The target is a bacterial acylphosphatase.

Target sequence: MSRVKLRIRGRVQGVGFRHFARLEAEKYGLVGHTKNRIDGSVEIEVQGDKTSIQSFIGAMHIGPGYAEVGSVEITEIEENPYEKTFRVIF

Starting nanobody, numbered sequentially along its chain: QVQLVESGGGLVQSGDSLRLSCTASGRIFSDYEMGWYRQAPGKRRELVADINSKGITQYADSVKGRFTISRDNTKDTVYLQMNSLKPEDTAVYYCNADGDFGGPPYWGKGTQVTVSS

In silico complex, binder last:
Amino acid sequence: MSRVKLRIRGRVQGVGFRHFARLEAEKYGLVGHTKNRIDGSVEIEVQGDKTSIQSFIGAMHIGPGYAEVGSVEITEIEENPYEKTFRVIF
Amino acid sequence: QVQLVESGGGLVQSGDSLRLSCTASGRIFSDYEMGWYRQAPGKRRELVADINSKGITQYADSVKGRFTISRDNTKDTVYLQMNSLKPEDTAVYYCNADGDFGGPPYWGKGTQVTVSS
Repeated sequence: MSRVKLRIRGRVQGVGFRHFARLEAEKYGLVGHTKNRIDGSVEIEVQGDKTSIQSFIGAMHIGPGYAEVGSVEITEIEENPYEKTFRVIF
Repeated sequence: QVQLVESGGGLVQSGDSLRLSCTASGRIFSDYEMGWYRQAPGKRRELVADINSKGITQYADSVKGRFTISRDNTKDTVYLQMNSLKPEDTAVYYCNADGDFGGPPYWGKGTQVTVSS
């Protein structure tokens, strides 16, 4: 079990990215949340099995069809054992 | 087949107010997260404010306290009240409906706001 934070830059806001991230997280059984940052990036915290997290990261490099992903920054962060779902937040 | 139409832009003096409106054609407005973005010449498009389907709002630091986003789901309209305008607010302002579960995103064509000193 691990947790990572992604910072995704590019043409990634206003294109359904957070909804896409939620669907992918649910597909891999991951928990966490995603939000738009005011600097134009999408932030995602995702937690679960390391192999599933790697698959999720791969999907984030692609993004939804309306997005153009420029970069994905990844940081390991402390687990939150109380999260049970993946949510789109503000 | 949703279209977003912005209105309310124009040329104003520093310190003036403007109210932008964005009206959606279509029936799924209330489920979308709506937002205002702006782009000045030579700069990247930036988020100004957004409002989710439950009415919760978020603002860029540069506009907090001066701009207010609101929505009226009975009119399929989102508003941006812009007070105490500054020359730095000069940009084309775009309305966005952020694609959610099963639906595509939409962008308006933009409305010009120009603030002279």

All structures and binding outcomes here are computed predictions, with no measured affinity behind them.

Mutant 1 makes N52D in CDR2, where the asparagine packs on target F90, and D100Y in CDR3, where the aspartate hydrogen-bonds to target H19. With this pair, the predicted association seems to deteriorate, and the starting design remains the running best. Y100 rests against H19, but D52 has no steady contact, and binder W107 loses its bond to the target's G14 backbone. A charge may suit the F90 ring poorly, though neither replacement is tested alone.

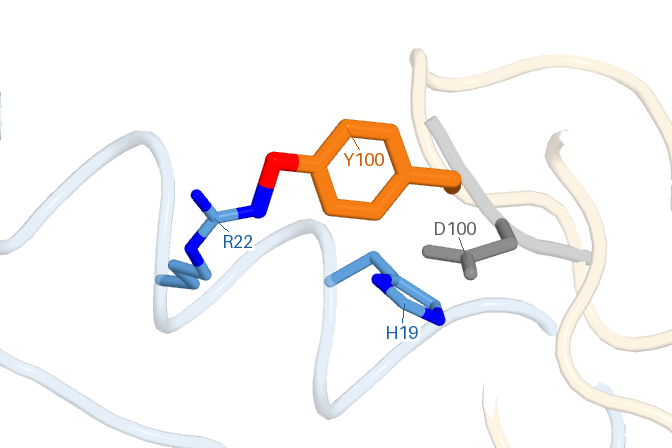
D100Y near target H19 and R22, with the old side chain gray, the new one orange and target residues blue. Each close-up shows one of several predicted models, with close polar atoms joined by dashes; only those that persist from model to model count as bonds in the text.

Mutant 2 combines E33P, I56L and D98Y. Binder E33 (CDR1) and I56 (CDR2) lie against target F90, E33 and D98 (CDR3) form salt bridges with target R18, and D98 also bonds to the target's V15 and G16 backbone. According to the structural model, the combination sharply decreases binding. No reliable pose emerges. Removing both acidic partners of R18 is a plausible cause.

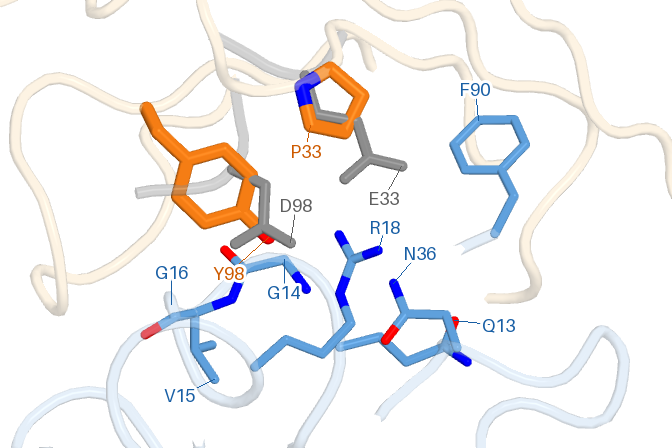
D98Y and E33P laid onto the earlier pose, with target Q13 to G16, R18, N36 and F90.

Mutant 3 carries I51V, Q58R and D100Y. In CDR2, I51 only grazes target F90 and Q58 packs on it, while D100 bonds to target H19. The predicted binding call is a gain, and this becomes the running best. R58 keeps the F90 contact and reaches target N36, hydrogen-bonding to its backbone. Y100 packs on target V88, V51 stays marginal, and framework Y37 gains a bond to target Q13. Arginine's reach may help, but the credit belongs to the set.

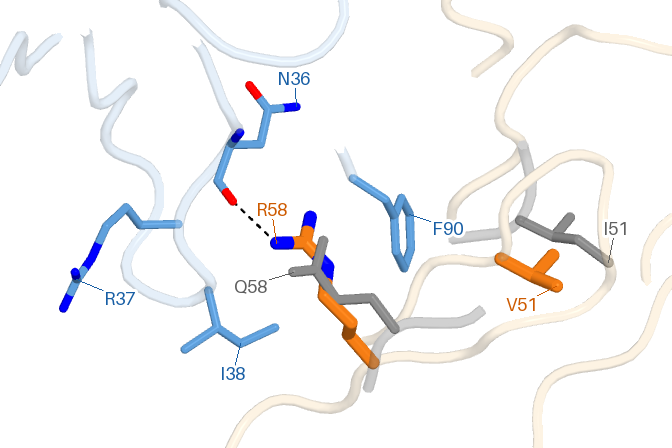
Q58R and I51V with target N36, R37, I38 and F90.

Mutant 4 changes CDR3 with F101K, G102S and P105D. The F101 backbone bonds to target R22, G102 brushes target H19, and P105 packs on target V15 and Y66. This binder is predicted to be looser than the running best. D105 bonds to the target's V15 and G16 backbone, but binder N96 loses its hold on target G14, and K101 and S102 make little or no contact. The new bonds apparently fail to repay the losses.

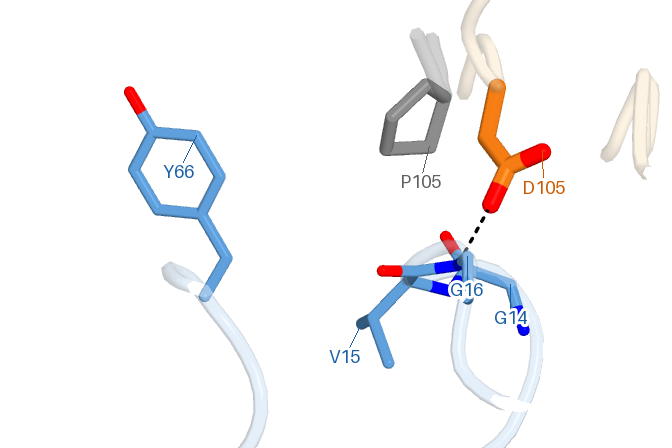
P105D with target G14, V15, G16 and Y66.

Mutant 5 is G103Y, at a CDR3 glycine with no steady target contact. With G103Y, the modelled association seems to improve, and the replacement is carried forward. The tyrosine makes no steady contact either, but its neighbors shift: Y100 moves from target V88 to H19, P104 meets target Y66, and D98 trades a bond to the target's G14 backbone for one to V15. The benefit may be indirect, through the shape of the loop.

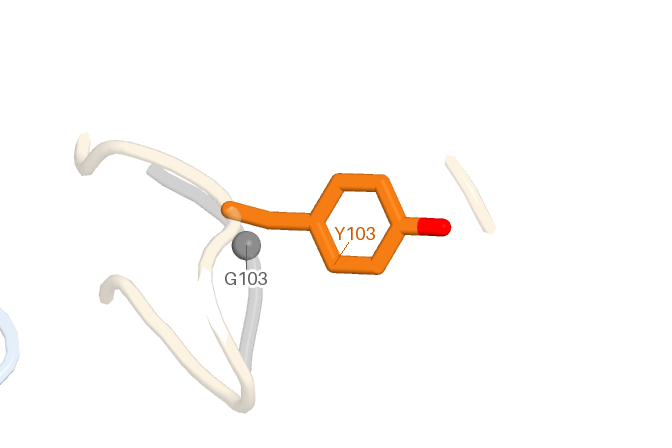
G103Y, with no target residue close enough to be drawn.

Mutant 6 is G102R, at the adjacent glycine, which also lacks a steady contact. According to the structural model, it greatly decreases binding. The complex cannot be placed with confidence. No lost contact accounts for this, and the loop may simply accommodate arginine poorly in this sequence.

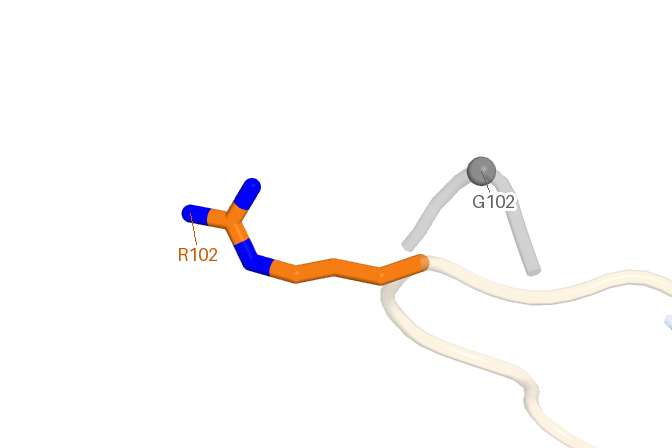
G102R laid onto the earlier pose, with no target residue close enough to be drawn.

Mutant 7 is F101S, replacing a CDR3 ring that only skims target H19. The computed call is a loss. S101 stays peripheral. The backbones of binder Y100 and G102 gain bonds to H19, but D98 loses its bond to target V15 and P104 leaves target Y66. The cost seems to come from loop rearrangement.

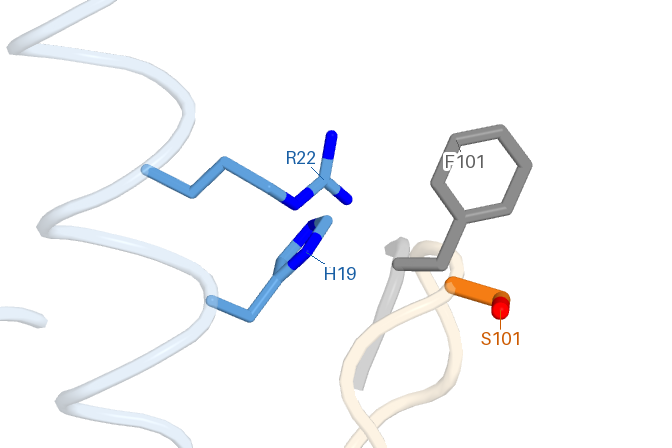
F101S with target H19 and R22.

Mutant 8 pairs D98E with G102R. Binder D98 packs on target G14, bonds to the V15 and G16 backbone and pairs with R18, while G102 has no steady partner. This binder is predicted to be tighter and becomes the running best. E98 keeps the salt bridge, and both packs on and bonds to target G14 and G16. Binder Y103 now reaches G16, and Y100 returns to target V88 while its backbone bonds to H19. R102 merely brushes H19. Since G102R fares badly alone, the longer acid probably drives the gain or makes the arginine tolerable, though D98E is not tested separately.

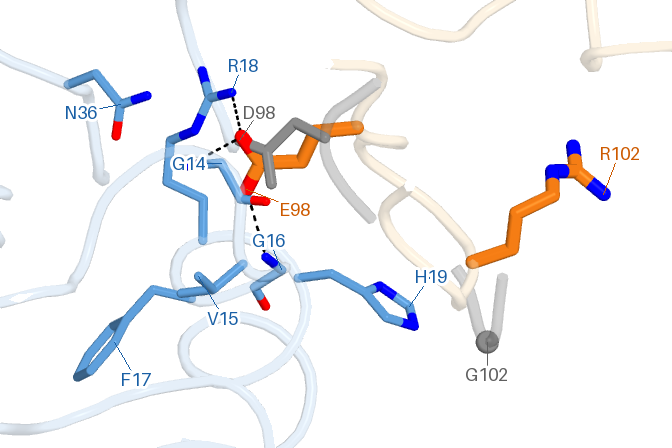
D98E and G102R with target G14 to H19 and N36.

Mutant 9 combines Y59R, at a CDR2 residue that grazes target I38, with P105G, at the proline packed on target V15. With these replacements, the predicted association seems to deteriorate. R59 remains marginal, G105 only skims the target's G14 to G16 loop, and binder E98 loses its bond to G14. Glycine probably gives up both the packing and the rigidity of proline.

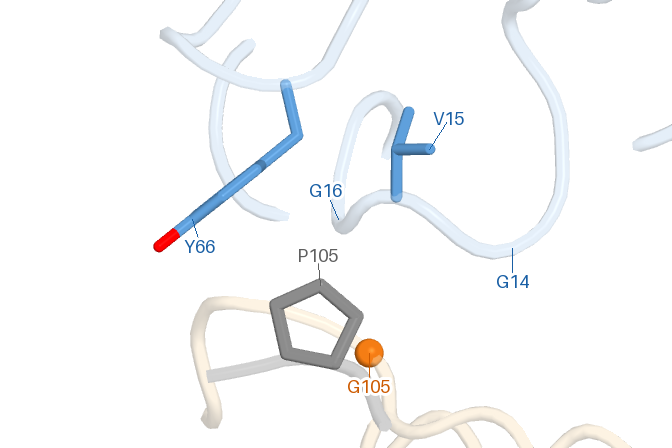
P105G with target G14, V15, G16 and Y66.

Mutant 10 makes T57E, Y100F and P105F. Binder T57 (CDR2) lies at the fringe of target F90, Y100 engages target H19 and V88, and P105 sits on target V15. According to the structural model, the set decreases binding. E57 stays peripheral, F100 keeps the tyrosine's contacts, and F105 spreads over target G14, V15 and Y66. However, E98 loses its G14 bond and Y103 leaves target G16 and H19, so the larger ring at 105 may displace its neighbors.

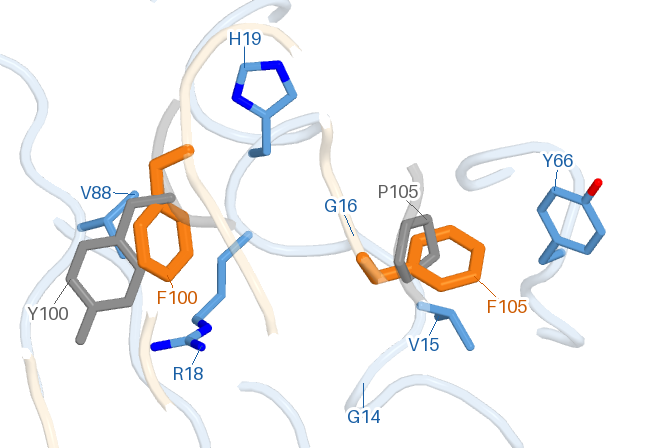
Y100F and P105F with target G14 to G16, R18, H19, Y66 and V88.

Mutant 11 retries F101S, now that the loop carries E98 and R102 and the phenylalanine lightly touches target H19 and R22. The predicted call is no change, and the running best stays. Serine makes the same glancing contacts. Set beside mutant 7, this suggests that the ring's value depends on the surrounding loop.

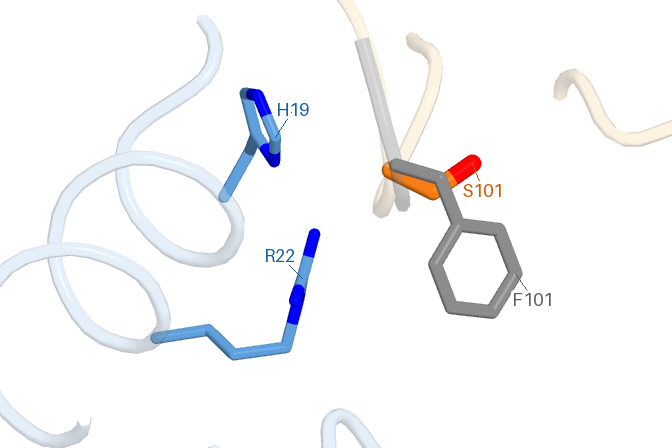
F101S with target H19 and R22.

Mutant 12 isolates P105G, removing the proline that packs on target V15. This binder is predicted to be much looser than the running best. G105 scarcely reaches target G14, binder N96 stops packing there, and Y100 loses its backbone bond to target H19. Such scattered losses suggest that the proline braces CDR3. The contacts do not explain why mutant 9 suffers less.

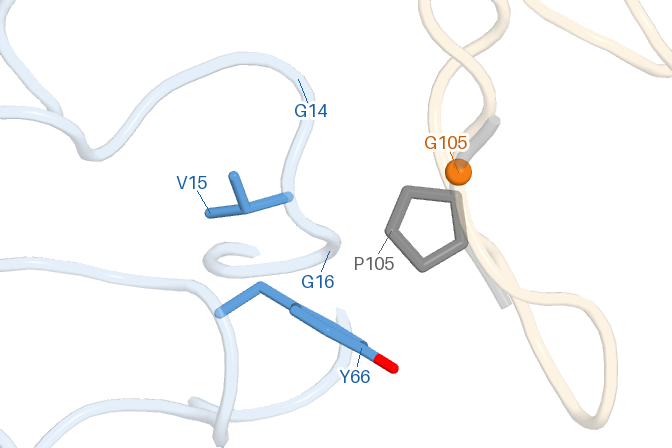
P105G with target G14, V15, G16 and Y66.

Mutant 13 is T57S, at the CDR2 threonine on the edge of target F90. With T57S, the modelled association seems to hold, and the replacement is not kept. Serine is just as peripheral, so the missing methyl group probably contributes little.

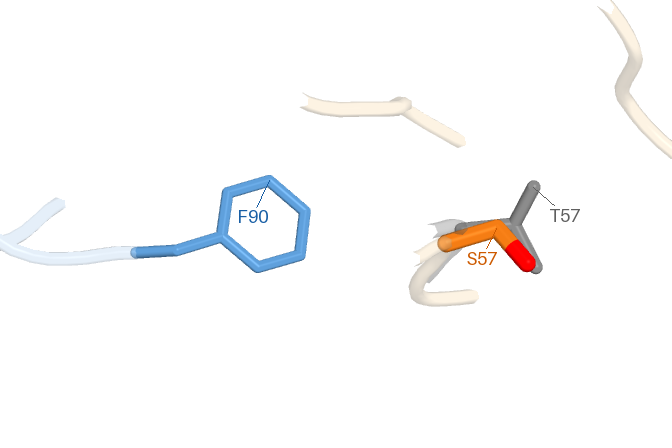
T57S with target F90.

Mutant 14 is N96D, at a CDR3 asparagine that packs on target G14 and hydrogen-bonds to its backbone. According to the structural model, it strongly decreases binding. No dependable pose is found. Aspartate has nearly the same shape, but it cannot donate a hydrogen bond and adds a charge close to binder E98. Either could explain the result.

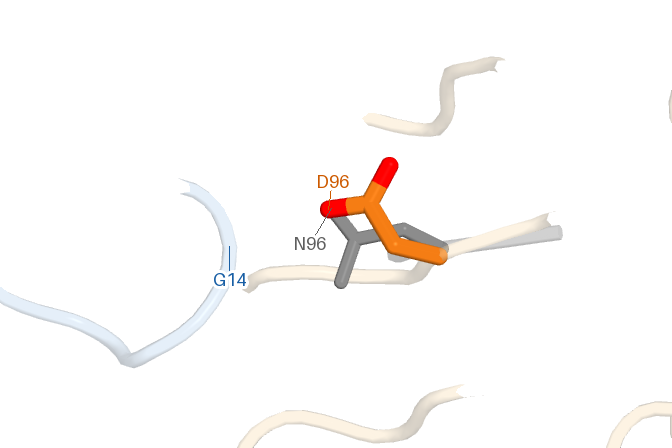
N96D with target G14.

Mutant 15 combines E33Q, Y100F and Y103L. Binder E33 pairs with target R18 and packs on F90, Y100 engages target H19 and V88, and Y103 lies on target G16, H19 and F20. The computed call is a large loss. The nanobody takes a different pose, with Q33 on target S55, F100 against target K50, I53 and Q54, and L103 without steady contact. Because F100 keeps its site in mutant 10, the lost charge at 33 and the lost ring at 103 are the likelier causes.

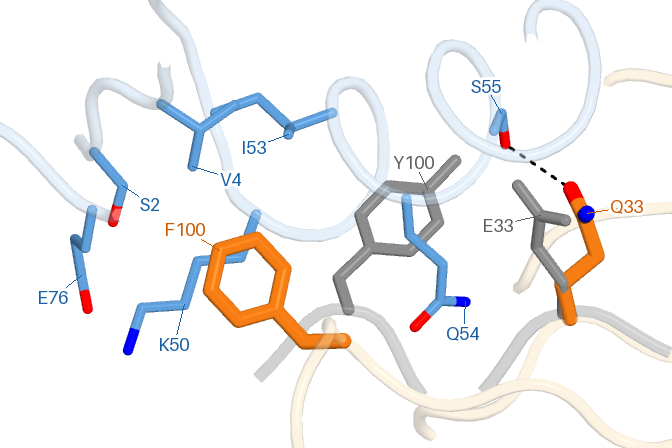
Y100F and E33Q, with the old binder laid onto the new pose, near target K50, I53, Q54 and S55.

Mutant 16 makes I56D and Y100D, replacing the isoleucine on target F90 and the tyrosine on target V88 and H19. This binder is predicted to be far looser than the running best. D56 still meets F90, but D100 only brushes H19, and Y103 comes off target G16 and H19. Both replacements put a charge where a side chain covered nonpolar surface, which is probably costly.

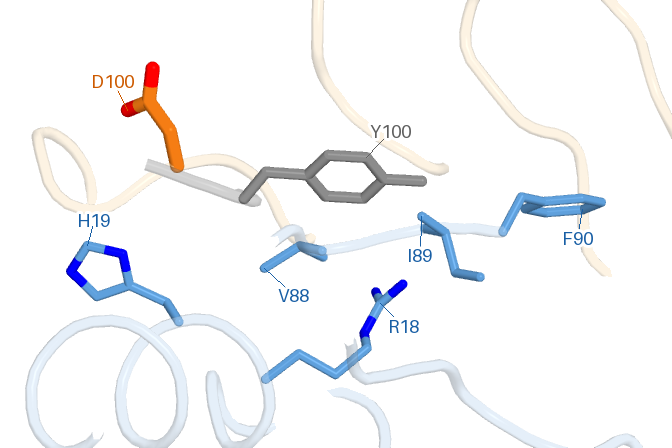
Y100D with target R18, H19, V88, I89 and F90.

Mutant 17 is E98M, at the glutamate that bonds to the target's G14 and G16 backbone and pairs with R18. With E98M, the predicted association seems to deteriorate severely. The model yields no trustworthy pose. Methionine has a similar length but no carboxylate, which points to charge and hydrogen bonding as the needs of this site.

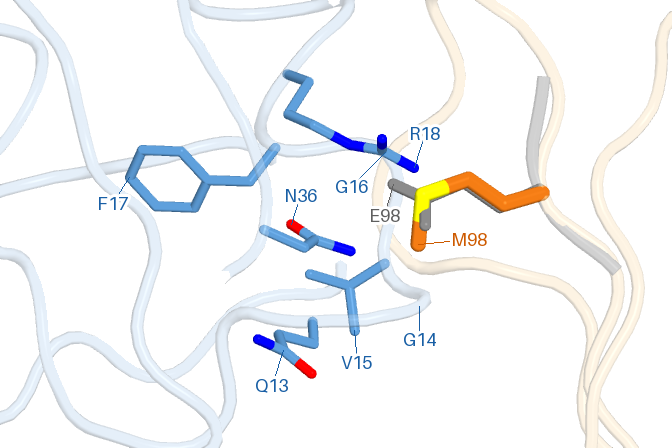
E98M laid onto the earlier pose, with target Q13 to R18 and N36.

The overall best is mutant 8, which carries I51V, Q58R, D98E, D100Y, G102R and G103Y. It has a confidently modelled interface and is predicted to bind far better than the starting design.

Final sequence: QVQLVESGGGLVQSGDSLRLSCTASGRIFSDYEMGWYRQAPGKRRELVADVNSKGITRYADSVKGRFTISRDNTKDTVYLQMNSLKPEDTAVYYCNAEGYFRYPPYWGKGTQVTVSS

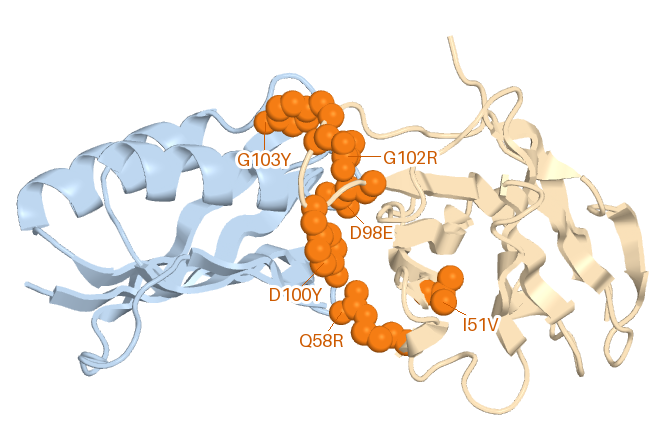
The final complex, with the target pale blue, the binder pale orange and the side chains that differ from the start as orange spheres.

The predictions favor a binder that grips the target's G14 to G16 loop and the nearby R18. That calls for an acid at binder position 98, with glutamate in the best design, a neutral amide at 96, and proline at 105 against target V15. Binder W107 and Y37 add bonds to target G14 and Q13, and E33 gives R18 another acidic partner.

Around this polar core, the predictions favor aromatic side chains at binder 100 and 103, covering target V88, G16, H19 and F20. Target F90 is enclosed by binder E33, D50, N52, I56 and R58, with the arginine also reaching target N36. The support for these positions comes mostly from combined replacements. Binder 57 and 101 accept serine in the final background without predicted benefit.

The predictions disfavor removing the acids that face target R18, placing aspartate at binder 96 or glycine at 105, and, less certainly, adding acids at 52 or 56 beside target F90. CDR3 replacements are best judged in context, since arginine at 102 is predicted to be harmful alone yet belongs to the best design alongside E98.